Designing a nanobody against a Uma2 family endonuclease

The target is a Uma2 family endonuclease from Cytophagales.

Target sequence: METLVAPLLSDYEADRRKPMPSKNHAFIQMRISGTLFSCYASQFTILPEIRIEITGSDYTPDICIYPLIPFDSRHDEIRMTELPLTAIEILSPTQSVEELVAKFEVYFGAGVRSGWLVQPALQTIFLLTPDQKISVFHDELLVDPTTGIELNLSEVFQ

Starting nanobody, numbered sequentially along the chain: EVQLVESGGGVVQPGGSLRLSCAASGSSFETINMAWYRQAPGKQRELVALINLWDTITSADSVKGRFTISRVNAKDTVYLQMNSLRPEDTALYYCYMIAYIDGSSQNYWGQGTLVTVSS

This is the structural model for those sequences.
């Protein structure tokens, strides 16, 4: 009798602590990043898939919102020492909400000011803050009070 | 409530220098971004230079090497040192700030200060 073993993450997935993106995850990641860039590129720096370090562990949020940082082709960083203002996580089919909430608690403990948990199947974004307040946005304008950023969900979940 | 007051605009010859100042008044705020924008007649408002909460500077390509943004110790006053001024730098210059107050951010604009570069 052979015991089923859960699929192992590839080395790449284990290193980044998340699965490879599904089609819908990738659609939404691009649409959020593109819309935020189009609207806020003169005020904030939007970095998808950037590695950040927290207390000796690495994390790779789907999208990070930073204060405006210039592009410098001569000085690159493969790991950010500065934390984002906002971390955005898009739920993949193989992840649980509990996994993402645990990540947000780590981010908030380190000083991240807000978290966006994106649920693609429900076309909904949950805005979380360190005080455990949750704001829910569906078919309406998302407003993140910690940055003043607005996002029209119709541009994300087309 | 936070208010921004600009000063230092004026008329200068090409090649000259000016220093703009923006003072933020109010209490109990943290500055996320302070910036200078400008708007020339018939043009859209554009970012000139920005300094973020970590003192990291972003500048428009058109002013790199000529304009320098800086901030004093209290981080509630920002300066724009403008050197090697050109006629195309003629514009109304606005101070801008994103401030974080009690868990929320708010955007603030100054009234603008006019810079004219002409011979």
């Amino acid at each position: 009798m052979e015991t089923l073993v859960a699929p192992l993450l590839s080395d790449y997935e284990a290193d980044r602590r998340k699965p490879m993106p599904s089609k819908n995850h990738a659609f939404i990641q691009m649409r959020i990043s593109g819309t935020l860039f189009s609207c806020y590129a003169s005020q904030f720096t939007i970095l998808p898939e950037i590695r950040i370090e927290i207390t000796g562990s690495d994390y790779t949020p789907d999208i990070c919102i930073y204060p405006l940082i210039p592009f410098d082709s001569r000085h690159d960083e493969i790991r950010m020492t500065e934390l984002p203002l906002t971390a955005i996580e898009i739920l993949s089919p193989t992840q649980s909400v509990e996994e993402l909430v645990a990540k947000f608690e780590v981010y908030f403990g380190a000083g991240v000011r807000s978290g966006w948990l994106v649920q693609p199947a429900l076309q909904t974004i949950f805005l979380l803050t360190p005080d455990q307040k949750i704001s829910v946005f569906h078919d309406e304008l998302l407003v993140d009070p910690t940055t003043g950023i607005e996002l029209n969900l119709s541009e994300v979940f087309q | 409530e936070v208010q921004l007051v600009e000063s230092g605009g004026g008329v200068v010859q090409p090649g000259g220098s000016l220093r703009l100042s923006c003072a933020a008044s109010g209490s109990s705020f943290e500055t996320i971004n302070m910036a200078w924008y400008r708007q020339a007649p018939g043009k859209q408002r554009e970012l000139v230079a920005l300094i973020n909460l970590w003192d990291t500077i972003t500048s428009a390509d058109s002013v790199k090497g000529r304009f320098t943004i800086s901030r004093v110790n209290a981080k509630d006053t920002v300066y724009l040192q403008m050197n090697s001024l050109r006629p195309e730098d003629t514009a109304l210059y606005y101070c801008y700030m994103i401030a974080y107050i009690d868990g929320s951010s708010q955007n603030y604009w100054g009234q603008g200060t006019l810079v004219t570069v002409s011979s």

All structures and binding effects here are computed estimates that only experiments could confirm.

Where does the design with N33Q and I98M land relative to its parent, the starting nanobody?

Result: Far above it in predicted binding, so it becomes the parent. In CDR1, Gln33 keeps Asn33's hydrogen bond to the target's Gln43 backbone and, probably through its longer reach, adds one to the Leu68 backbone and rests against Pro67. In CDR3, Met98 meets target Phe44 as Ile98 did. Neither change can be credited alone.

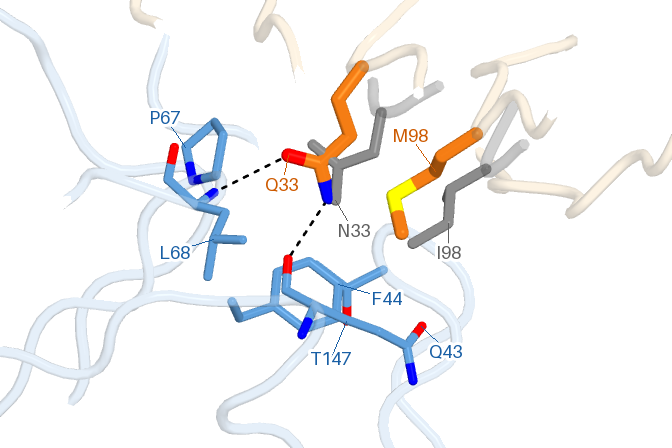
N33Q and I98M, with old side chains gray, new ones orange, and target residues, including Gln43, Phe44, Pro67 and Leu68, blue. Each close-up shows one of several predicted models, with close polar atoms joined by dashes; the text follows the consensus of the predictions, so the two can differ.

What do W54F and S104P do to the binder's affinity?

Result: They lower predicted affinity sharply, and the parent stays. In CDR2, the smaller Phe54 keeps target Pro67 and Glu82 but loses Trp54's contact with Tyr66. Pro104, like Ser104, lies against target Pro145. Lost ring surface or a stiffer CDR3 could be responsible.

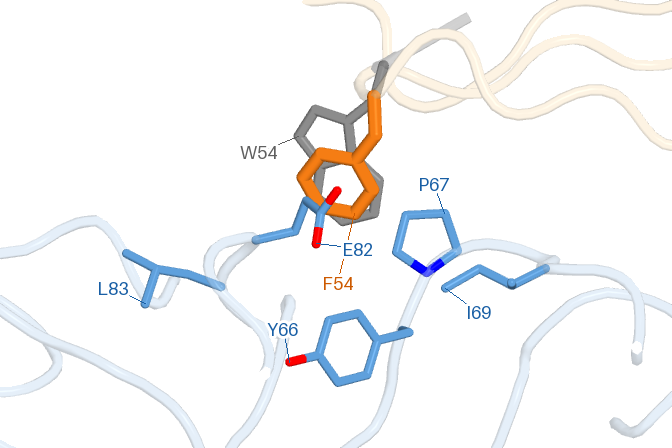
W54F beside target Tyr66, Pro67 and Glu82.

How do E30Q and Y100R rate: helpful, harmful or neutral?

Result: Very harmful to predicted binding, so both are dropped. The parent's Glu30 forms a salt bridge with target Arg113, while its Tyr100 lies against Arg113 and Thr146. This design cannot be placed reliably, but removing a negative charge and adding a positive one near arginine is plausibly unfavorable.

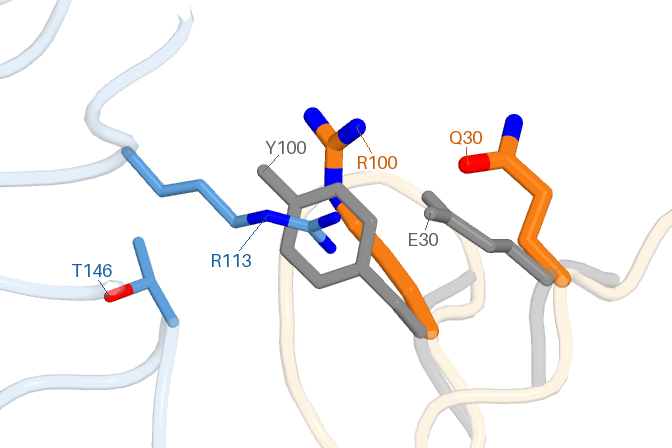
E30Q and Y100R laid onto the parent's pose, near target Arg113 and Thr146.

Briefly, what is the expected effect of T56Y on binding?

Result: It is expected to enhance binding, and this design becomes the parent. Thr56 in CDR2 touched only target Pro70. Tyr56 covers the target's Ile69, Pro70 and Glu82 and hydrogen-bonds to Glu77 and Glu82. A ring tipped with a hydroxyl seems to suit this partly greasy, partly acidic patch.

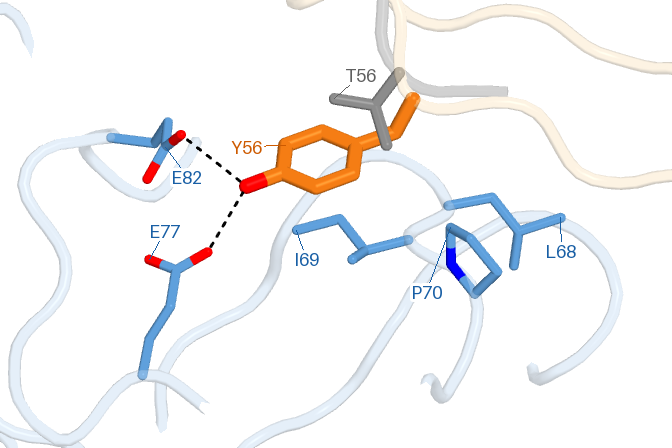
T56Y among target Ile69, Pro70, Glu77 and Glu82.

Where does the S104A design land relative to the parent?

Result: On par in predicted binding, so the parent stays. Ala104 sits against target Pro145 just as serine did, suggesting that the hydroxyl contributes little.

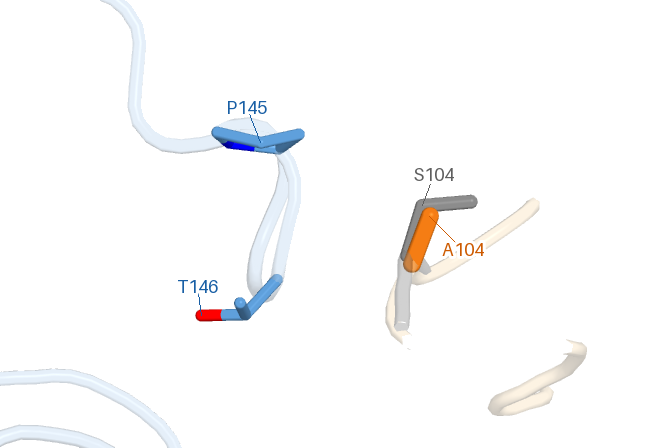
S104A beside target Pro145 and Thr146.

What does Y100R alone do to affinity?

Result: It lowers predicted affinity greatly, so Tyr100 remains. The parent's ring rests against target Arg113, whereas this design has no dependable pose. Lost ring packing and repulsion between arginines are possible causes, even with the binder's Glu30 present.

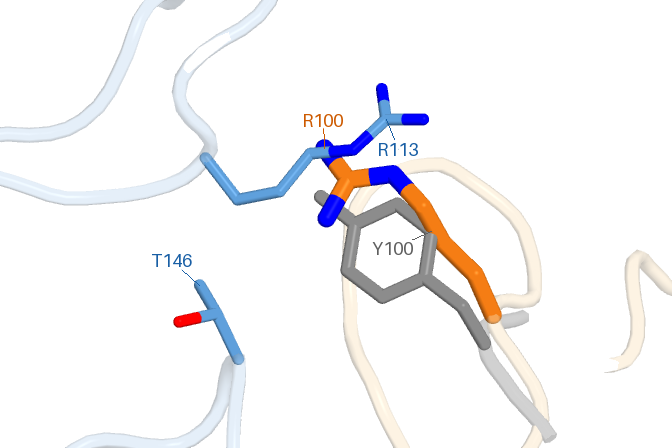
Y100R near target Arg113 and Thr146.

Do I57T and T58R help, hurt or make no difference?

Result: They hurt predicted binding badly and are discarded. Binder position 57 only grazes target Pro70 either way, and Arg58 meets target Leu68 as Thr58 did. These contacts do not explain the drop, though a charge may sit poorly beside leucine.

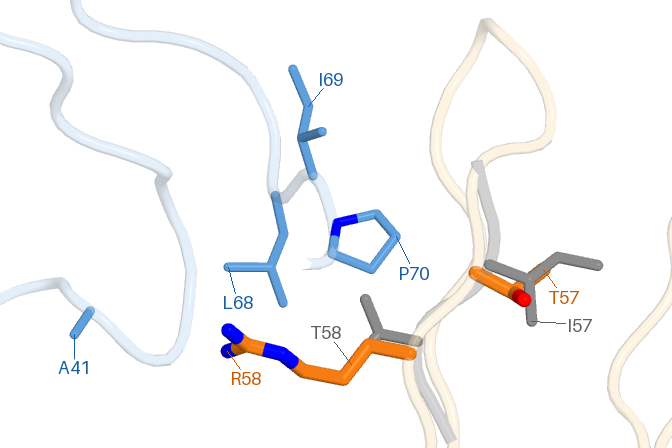
I57T and T58R near target Leu68, Ile69 and Pro70.

What effect on binding is expected from N52K?

Result: It is expected to diminish binding greatly, and the parent stands. Asn52 in CDR2 touches target Pro67 and hydrogen-bonds to the Leu68 backbone. The lysine design's placement is uncertain; its long, charged side chain probably cannot reproduce that close fit.

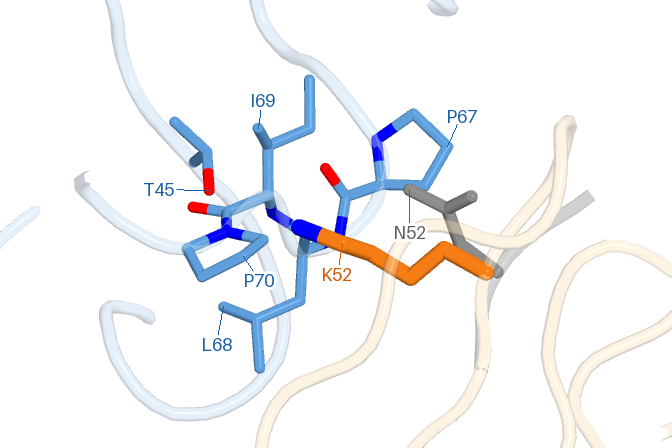
N52K laid onto the parent's pose, near target Pro67 and Leu68.

Where does the Y56P design land against the parent?

Result: Far below it in predicted binding, so Tyr56 stays. No trustworthy pose emerges. Proline lacks the aromatic ring and hydroxyl that tyrosine presents to target Ile69, Pro70, Glu77 and Glu82, and it may also distort CDR2.

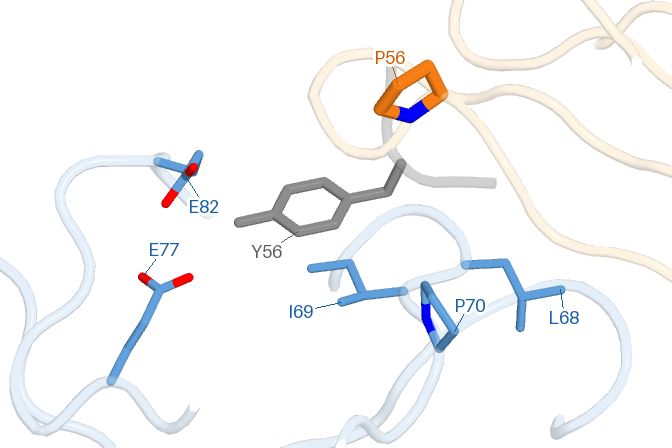
Y56P laid onto the parent's pose, near target Ile69, Pro70, Glu77 and Glu82.

What does E30D do to the binder's affinity?

Result: It lowers predicted affinity, so Glu30 is kept. Asp30 loses the salt bridge to target Arg113 and finds no stable replacement. Since the charge is unchanged, the shorter reach is the likely problem.

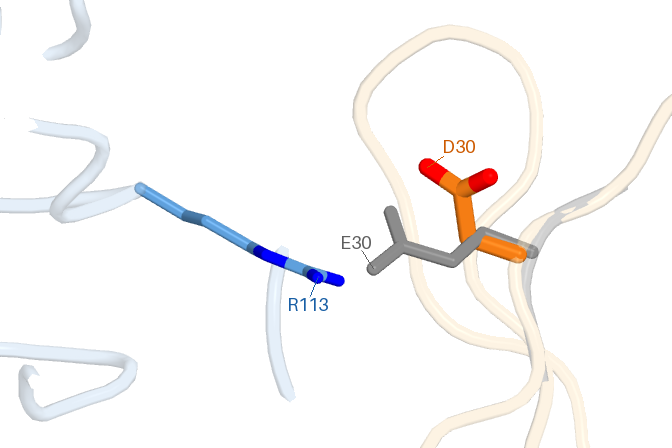
E30D beside target Arg113.

How do M34S and T58I rate: helpful, harmful or neutral?

Result: Helpful to predicted binding, and both pass into the new parent. Ile58 keeps threonine's contact with target Leu68 and adds Pro70, plausibly a better match for these nonpolar residues. Binder position 34 makes no lasting target contact before or after, but an indirect contribution cannot be excluded.

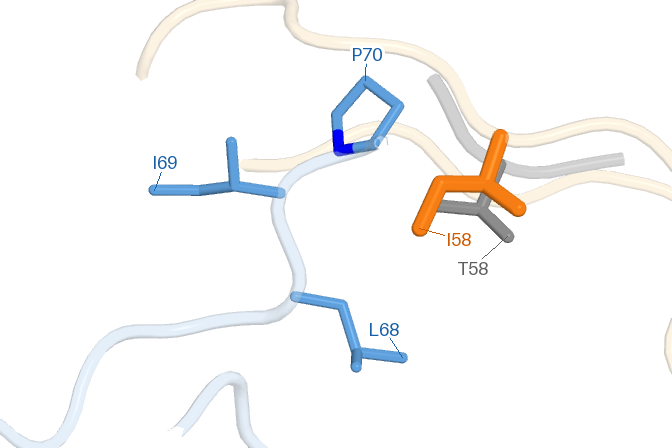
T58I beside target Leu68, Ile69 and Pro70.

In short, how is W54H expected to affect binding?

Result: It is expected to diminish binding severely, and the parent is kept. Trp54 spans target Tyr66, Pro67, Ile69 and Glu82, of which His54 retains only Glu82. The smaller, more polar ring apparently leaves the hydrophobic part of this patch uncovered.

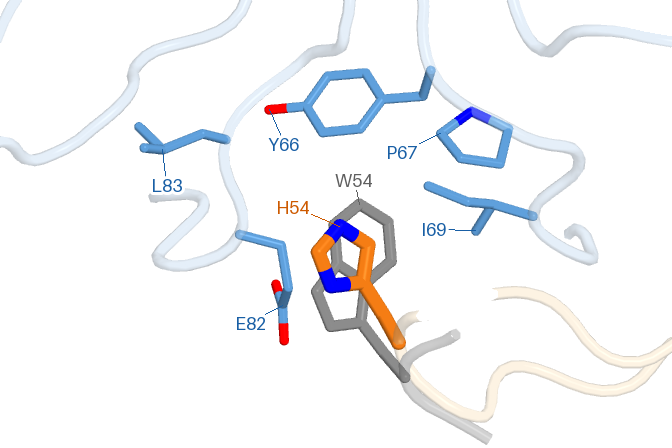
W54H among target Tyr66, Pro67, Ile69 and Glu82.

Where does the design with Y100N and G103S land relative to the parent?

Result: Far below it in predicted binding, so neither is kept. Asn100 only brushes target Arg113 and Thr146, where tyrosine packed, and binder position 103 stays marginal to target Pro145 and Thr146. The binder's Tyr56 also loses its hydrogen bond to target Glu77. The missing ring is a likely cause, though the changes are not separated.

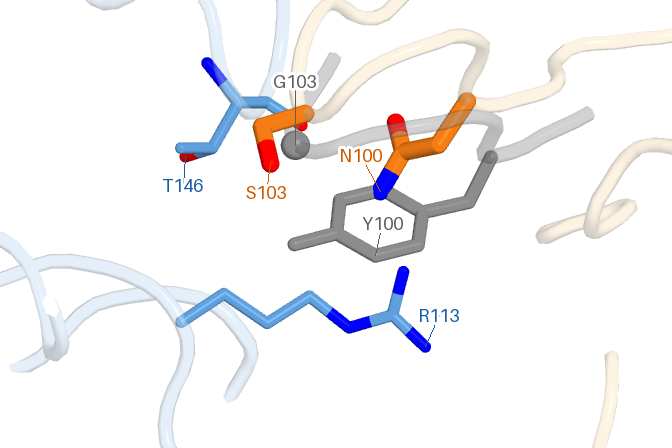
Y100N and G103S near target Arg113 and Thr146.

What do L53F and Y100V do to affinity?

Result: They lower predicted affinity steeply, leaving the parent in place. Phe53 in CDR2 meets target Pro67 as leucine did, but Val100 hardly reaches target Arg113 and loses Thr146. A small hydrophobic residue seems unable to replace tyrosine, although the bulkier Phe53 may share the blame.

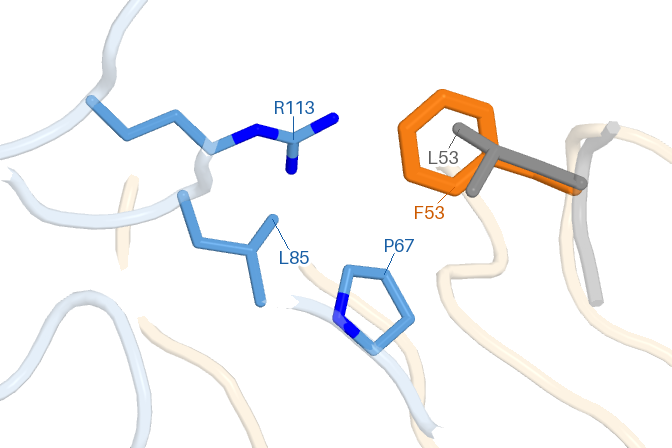
L53F near target Pro67, Leu85 and Arg113.

Does N52D help, hurt or make no difference?

Result: It hurts predicted binding greatly, so Asn52 stays. Asp52 touches target Pro67 but loses the hydrogen bond to the Leu68 backbone. The pose shifts, and the binder's Trp54 leaves target Tyr66. Asparagine's amide can donate a hydrogen bond while charged aspartate cannot, which may explain the loss.

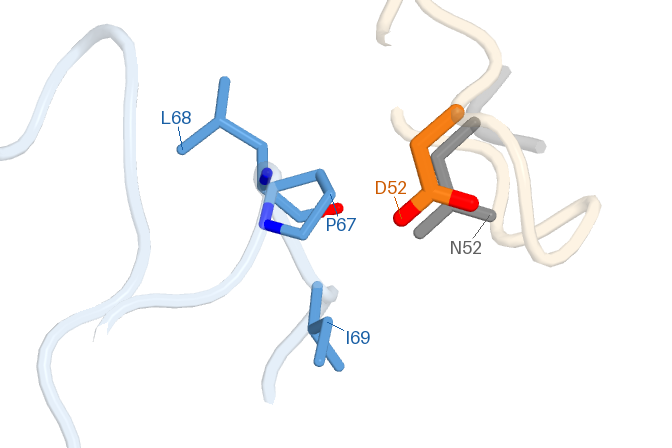
N52D beside target Pro67, Leu68 and Ile69.

The best design carries N33Q, M34S, T56Y, T58I and I98M. Its interface is modelled with confidence, and it is predicted to bind far better than the starting nanobody.

Final sequence: EVQLVESGGGVVQPGGSLRLSCAASGSSFETIQSAWYRQAPGKQRELVALINLWDYIISADSVKGRFTISRVNAKDTVYLQMNSLRPEDTALYYCYMMAYIDGSSQNYWGQGTLVTVSS

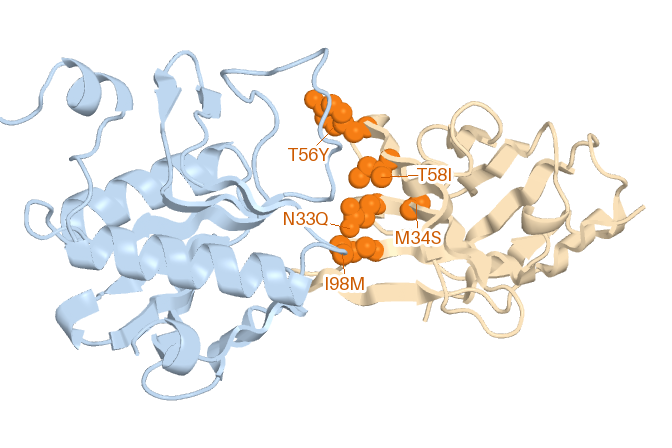
The final complex, with the target pale blue, the binder pale orange and side chains that differ from the start as orange spheres.

The predictions favor a binder whose CDR2 covers the target from Tyr66 to Pro70. That means a broad tryptophan ring at binder position 54, a tyrosine at 56 that also reaches target Glu77 and Glu82, and a short, neutral asparagine at 52 for the target's Leu68 backbone. Target Arg113 is best met by a long acidic side chain at binder position 30 and a tyrosine ring at 100, while the binder's Ser105 pairs backbone to backbone with target Pro145.

The binder's Gln33 adds backbone hydrogen bonding, and its Ile58 and Met98 supply nonpolar packing, though each is supported only as part of a pair of changes. Position 104 tolerates alanine. The predictions disfavor smaller rings at 54, proline at 56, charge at 52, a shorter acid at 30, and small or positively charged residues at 100.